The target is the coat protein from Leviviricetes.

Target sequence: MSLADPAVLDFNGTPKSLIRVRQDNYSSEYVKVETNQEFRLNVRNTSYQDKKRGGRVVNRHNIELIQTIYPIAPALTNTVRKVYVVLENDQGDTLADPVITGTALLNFLSGSSGANLTKTLNYES

Starting nanobody, numbered sequentially like the target: EVQLVESGGGLVQAGGSLRLSCAASGSTSNILNTGWYRQAPGKQRVVVASIDKLGVTDYSNSVKGRFTISRDNAKNTVYLQMNSLKPEDTAVYYCWLLRLDLRRYWGQGTQVTVSS

In silico complex, binder last:
């Protein structure tokens, strides 16, 4: 089971359709290339053992969006914006419950037209 | 493994039109994007137009409304229709192709010269 292809992300009313360019059992990559920029969405699902909790298996889910804006002379390097979410849940957890936790944080960040994202970018805490 | 050959460049009066063609050969399956960029003398290369696997087109602001990118998948050919040409459109135009594995290929270029 995978995310939709294309993966459609809305940039302030403008939908961008990211096309899947790679997939394996636990990861995928989606790309949209435009004249002046590109977008990349990476999905990675891994697990590890938490030694502090007796080797308990923790599942780690990383969804990463990268916007790369190409330079315009005299600039020589890209402008890069990277946003990612990592959700970790213990193996065997009831999946609906971590979704509630994740949704709470994401709504806090995106609510009121991203007010808390704006505060964070202004070093407010 | 992919070769791109541009054609259709030349000398044209301001206000005129040209149609560039880019024929792709070799390993032409699994294309993510094709497009055009240009380089004027003494200037850096700039991307002018692209078309992706879904048929979605994108243009730089300097050519939007005047240039149209299209493709013919049966011929592995992408076109750039350039209308209302201006002297500032004078450049070498390069075709480029991006495969799904994110490898990029480009052609040798074709000269477009717009006289006033």
């Amino acid at each position: 089971m995978s995310l939709a292809d294309p993966a459609v992300l809305d940039f302030n009313g403008t939908p961008k359709s990211l096309i899947r360019v790679r997939q394996d059992n636990y990861s995928s990559e989606y790309v949209k290339v435009e004249t002046n920029q590109e977008f990349r969405l990476n999905v990675r699902n891994t697990s590890y053992q938490d030694k502090k909790r007796g080797g308990r298996v923790v599942n780690r889910h990383n969804i990463e969006l990268i916007q790369t804006i190409y330079p315009i002379a005299p600039a020589l390097t890209n402008t890069v914006r990277k946003v990612y979410v990592v959700l970790e849940n213990d193996q065997g957890d009831t999946l609906a419950d971590p979704v509630i936790t994740g949704t709470a944080l994401l709504n806090f960040l995106s609510g009121s037209s991203g007010a808390n994202l704006t505060k964070t970018l202004n070093y407010e805490s | 493994e992919v070769q791109l050959v541009e054609s259709g460049g030349g000398l044209v009066q301001a206000g005129g039109s040209l149609r560039l063609s880019c024929a792709a050969s070799g390993s032409t399956s699994n294309i993510l994007n094709t497009g055009w960029y240009r380089q004027a003398p003494g200037k850096q290369r700039v991307v002018v137009a692209s078309i992706d696997k879904l048929g979605v087109t994108d243009y730089s602001n300097s050519v939007k409304g005047r240039f149209t990118i299209s493709r013919d998948n049966a011929k592995n050919t992408v076109y750039l229709q350039m209308n209302s040409l201006k002297p500032e459109d004078t450049a070498v135009y390069y075709c480029w192709l991006l495969r799904l594995d994110l490898r990029r290929y480009w052609g040798q270029g074709t000269q477009v010269t717009v006289s006033s």

All structures and effects described here come from computation, not from experiment.

In the binder's CDR3, Leu98 packs against the target's Val33. How is the L98R variant predicted to fare against the starting design, our first baseline? It fares worse. The model finds no reliable pose with arginine, whose long, charged side chain probably suits this nonpolar contact poorly.

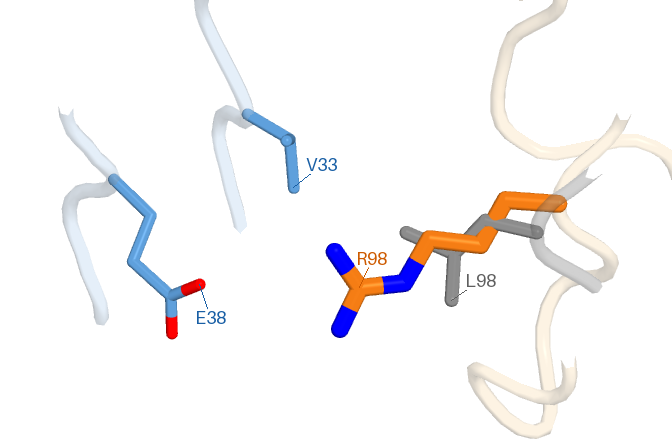
L98R near the target's Val33 and Glu38, with the old side chain in gray, the new one in orange and target residues in blue. Here and below, any dashes link polar atoms that lie close in one sampled model; the discussion ignores those that don't recur across predictions.

Asn33, in the binder's CDR1, hydrogen-bonds to the backbone of the target's Val33. How would N33D change predicted engagement with the target? It weakens engagement greatly, and the binder can no longer be placed with confidence. Aspartate has a similar shape, but it adds a charge and lacks the amide's hydrogen-bond donor, which this contact may need.

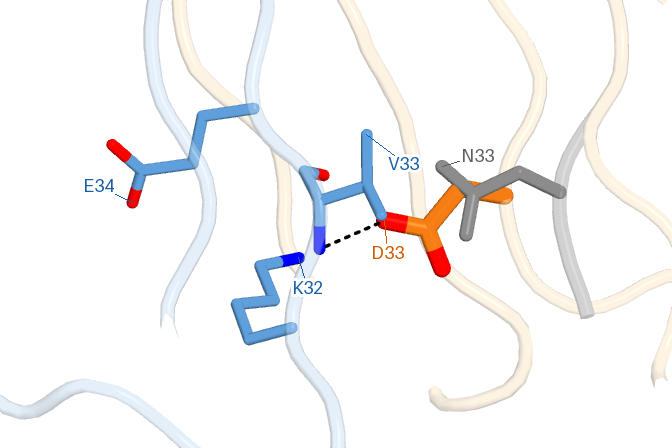
N33D beside the target's Lys32, Val33 and Glu34.

The binder's Asp58, in CDR2, packs against the target's Glu34 and Thr35, close to the like charge of Glu34. It also hydrogen-bonds to both the backbone and side chain of Thr35. What does D58S do to predicted affinity? It lowers it sharply, leaving no dependable pose. Serine is probably too short to keep these bonds, a cost that seems to outweigh any relief from charge repulsion.

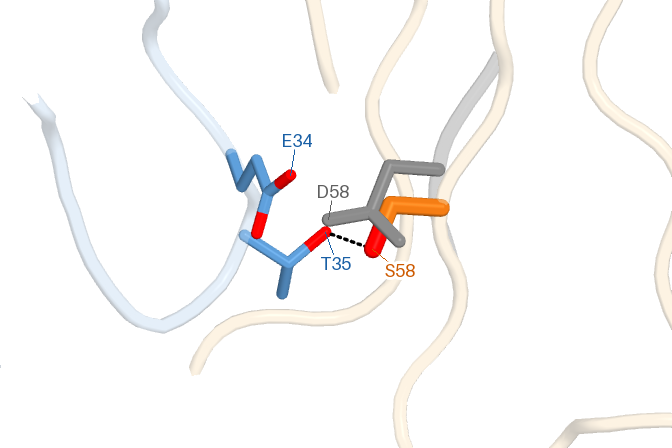
D58S beside the target's Glu34 and Thr35.

Ser50, in the binder's CDR2, only grazes the target's Val33 and Thr35. Say we make S50H: is a gain, a loss or no real change in binding predicted? A gain. Histidine packs against Thr35, and its ring likely fills space that serine leaves empty. S50H joins the baseline.

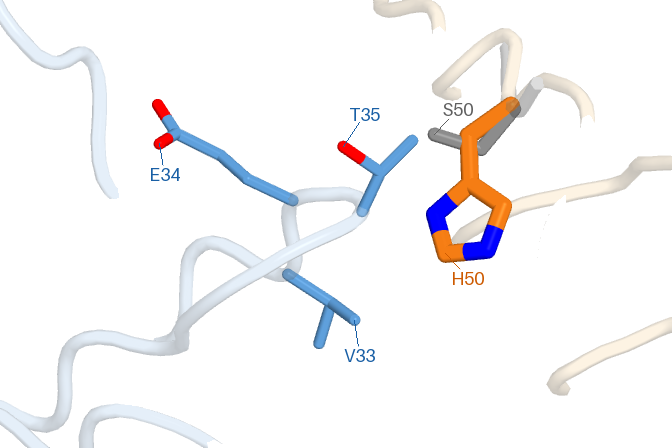
S50H beside the target's Val33, Glu34 and Thr35.

Asp52, in the binder's CDR2, forms a salt bridge with the target's Lys32. What is the net predicted effect of D52Y on binding? A large loss, with no trustworthy pose for the variant. A neutral tyrosine cannot replace the charge pairing, and its bulk may also be hard to accommodate.

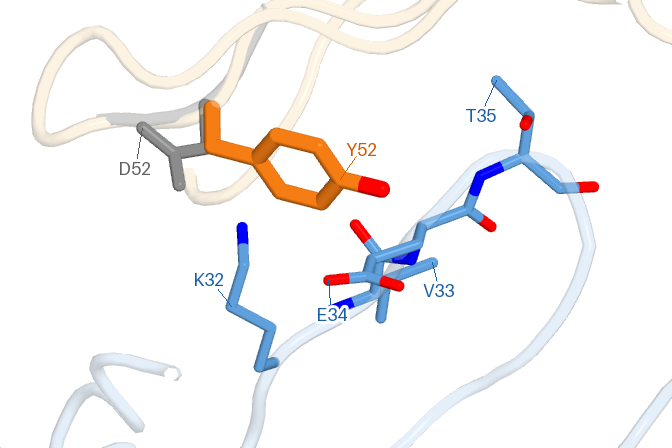
D52Y, laid onto the earlier design's pose, beside the target's Lys32, Val33, Glu34 and Thr35.

The binder's Asp58 touches the target's Glu34 and hydrogen-bonds to Thr35. How is D58T expected to fare against the baseline? It fares worse. Threonine keeps the packing on Glu34 and the bond to the backbone of Thr35, but loses the packing on Thr35 and the bond to its side chain. That thinner set of contacts probably accounts for the drop.

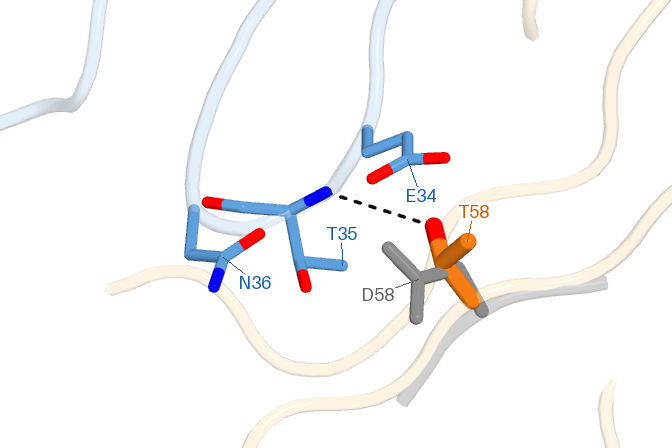
D58T beside the target's Glu34, Thr35 and Asn36.

Val56, in the binder's CDR2, makes only glancing contact with the target's Lys32. How would V56D change modelled engagement? It strengthens it. The new aspartate forms a salt bridge with Lys32, which likely benefits from a second acidic partner alongside the binder's Asp52. The baseline becomes S50H+V56D.

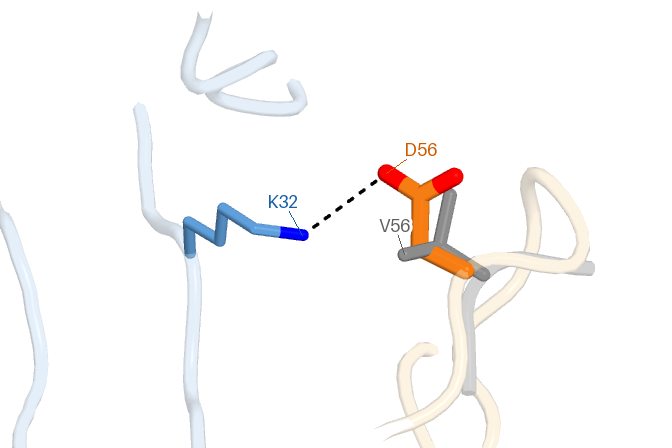
V56D beside the target's Lys32.

The binder's His50 rests against the target's Thr35. What does H50T do to computed affinity? It lowers it. Threonine packs on the target's Glu34 instead, which suggests that a small side chain here cannot match the ring's contact with Thr35.

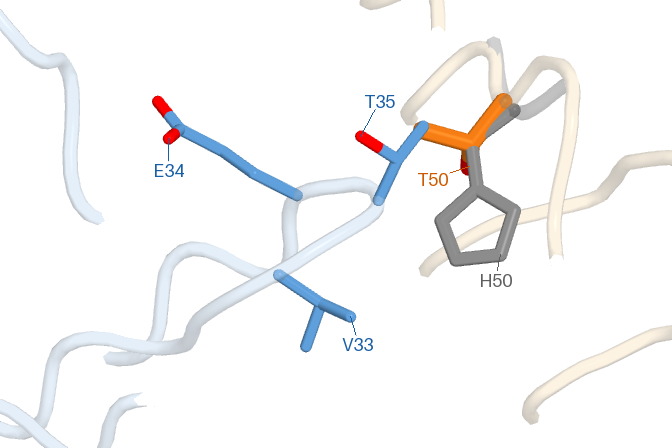
H50T beside the target's Val33, Glu34 and Thr35.

Arg104, in the binder's CDR3, has no consistent contact with the target. With R104Y, is the prediction a gain, a loss or no real change in binding? A large loss. Tyrosine makes no consistent contact either, so the contacts do not explain this result.

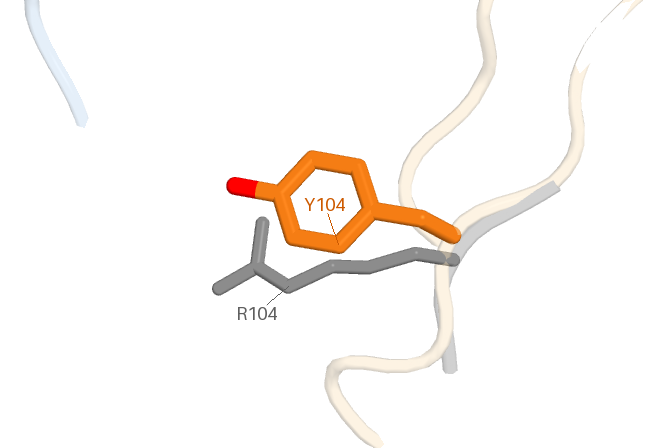
R104Y, with no target residue close enough to be drawn.

Leu100, in the binder's CDR3, just brushes the target's Ile19, Arg20 and Val21. What net effect on binding is predicted for L100F? A net gain. Phenylalanine packs against Ile19 and Val21, and its broad ring probably covers these nonpolar strand residues more fully than leucine does. The baseline is now S50H+V56D+L100F.

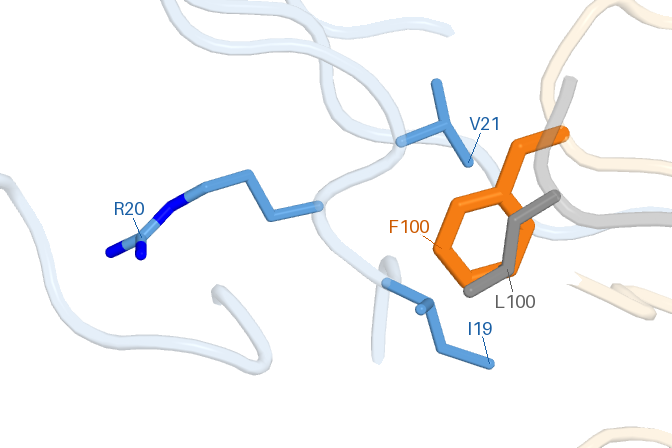
L100F beside the target's Ile19, Arg20 and Val21.

With Phe100 in place, the binder's Arg104 still makes no lasting target contact. How is R104Y predicted to fare against this baseline? It fares worse. Tyrosine grazes the target's Val33, while the binder's His50 gains packing on the target's Glu34 and hydrogen bonds to the backbone and side chain of Thr35. However, the binder's Asn33 loses its bond to the Val33 backbone. That loss may outweigh the gains, though it does not explain the earlier R104Y result.

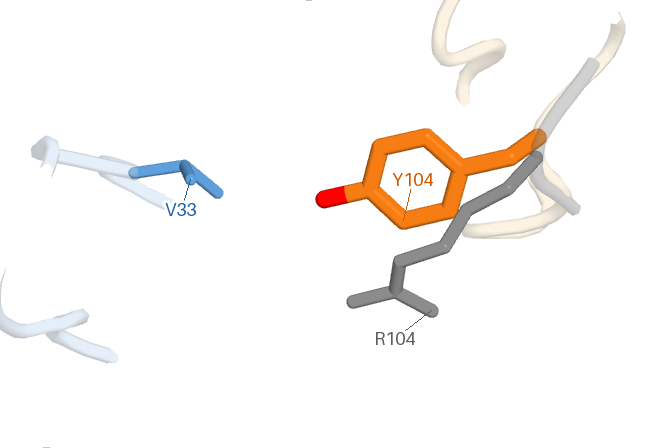
R104Y beside the target's Val33.

The binder's Asp58 hydrogen-bonds to the target's Thr35 while lying near the negative charge of Glu34. How would D58E change predicted engagement? It weakens it. Glutamate keeps the packing and hydrogen bonds, and the like charges are no longer close. Meanwhile, the binder's His50 trades its packing on Thr35 for packing on Glu34 and a hydrogen bond to Thr35. The longer side chain may disturb the local fit, but the contacts give no clear cause.

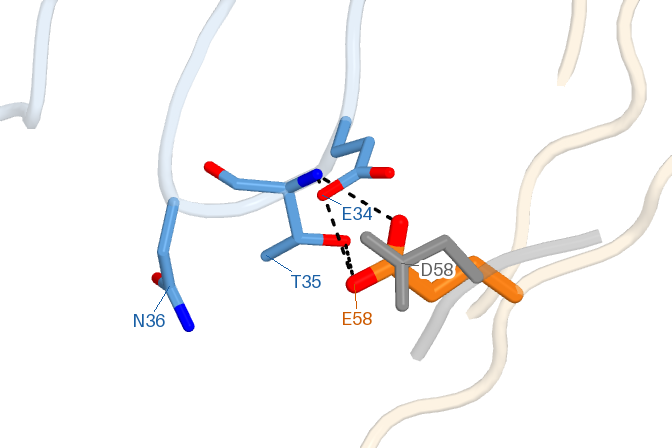
D58E beside the target's Glu34, Thr35 and Asn36.

Lys53, in the binder's CDR2, packs against the target's Ile19. What does K53W do to expected affinity? It lowers it. Tryptophan also packs on Ile19 and finds no new partner. The contacts leave the decline unexplained, although a rigid ring may fit less easily than lysine's flexible chain.

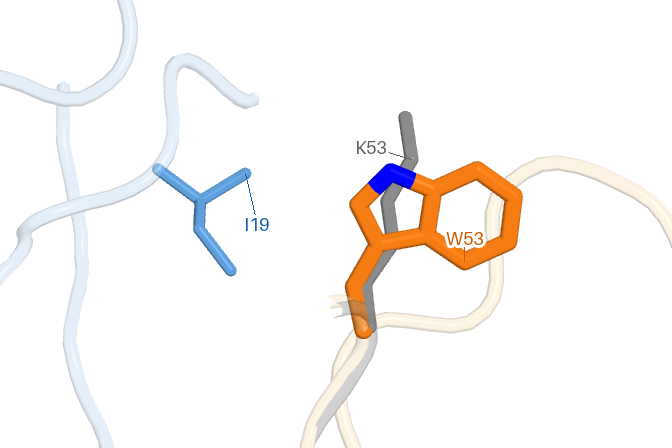
K53W beside the target's Ile19.

The binder's Leu98 sits against the target's Val33. Say we introduce L98F: gain, loss or no real change in predicted binding? A large loss. Phenylalanine still packs on Val33, so no missing contact accounts for it. Since arginine also does worse here, the site may favor leucine's size and shape as well as its nonpolar character.

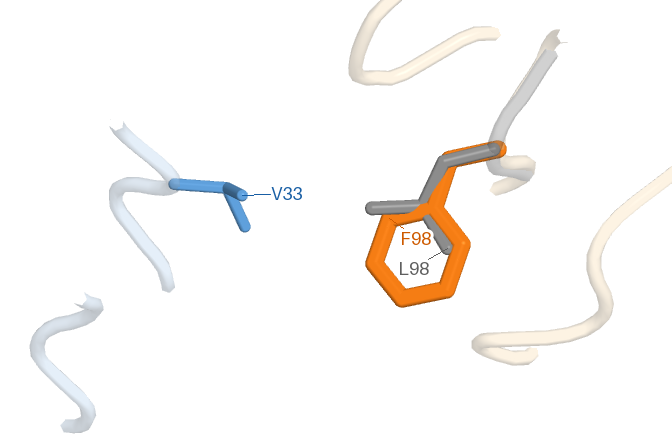
L98F beside the target's Val33.

The binder's His50 packs on the target's Thr35, and H50S restores the starting residue. What is the net computed effect on binding? A net loss. Serine again only skims the target's Val33 and Thr35. This supports the idea that histidine's packing matters, even with Asp56 and Phe100 present in the binder.

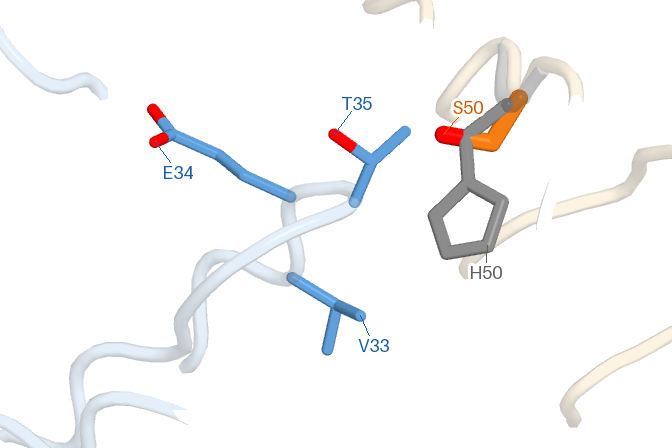
H50S beside the target's Val33, Glu34 and Thr35.

The binder's Asp58 combines packing on the target's Glu34 and Thr35 with hydrogen bonds to Thr35. How is D58L predicted to fare against the baseline? It fares worse. Leucine retains only the packing on Glu34. Its side chain cannot hydrogen-bond, so losing the hold on Thr35 is the likely cost.

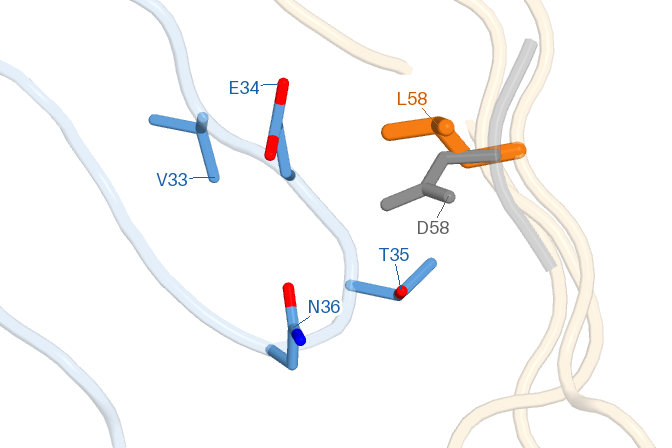
D58L beside the target's Val33, Glu34, Thr35 and Asn36.

The best design overall carries S50H+V56D+L100F. It is predicted to bind far better than the starting nanobody, with moderate confidence in the modelled interface.

Final sequence: EVQLVESGGGLVQAGGSLRLSCAASGSTSNILNTGWYRQAPGKQRVVVAHIDKLGDTDYSNSVKGRFTISRDNAKNTVYLQMNSLKPEDTAVYYCWLLRFDLRRYWGQGTQVTVSS

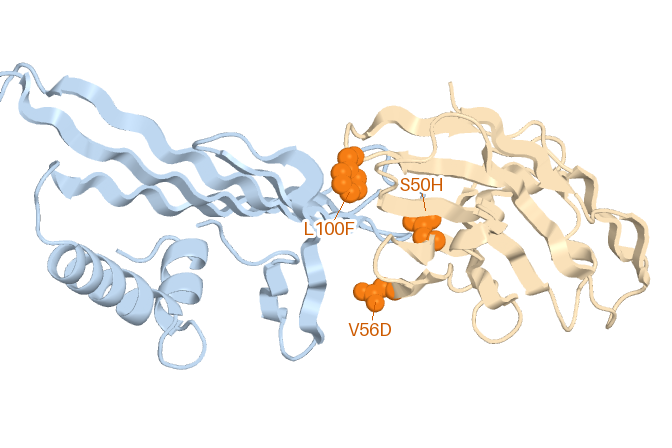
The whole final complex, with the target in pale blue, the binder in pale orange and the side chains that differ from the start as orange spheres.

The predictions favor nonpolar cover for the target's strands, with an aromatic ring at binder position 100 over Ile19 and Val21, and leucine at 98 against Val33. The binder's Leu32 also packs on the target's Ile19, Val21 and Val31, and its Leu54 on Pro6 and Ile19, though neither is tested by substitution.

On the polar side, the predictions favor aspartates at binder positions 52 and 56 to pair with the target's Lys32, and asparagine at 33 to bond with the Val33 backbone. The target's Thr35 loop is best served by histidine at 50 and aspartate at 58, beside the framework's Val47. Asp58 outperforms serine, threonine, glutamate and leucine despite its nearness to the target's Glu34.

The predictions argue against a small side chain at binder position 50, a negative charge at 33, arginine at 98, and aromatic rings at 52, 53 or 98. They also favor keeping Arg104 over tyrosine, for reasons that remain unclear. Each predicted improvement comes where the original side chain only grazes the target, while every substitution of an established contact does worse.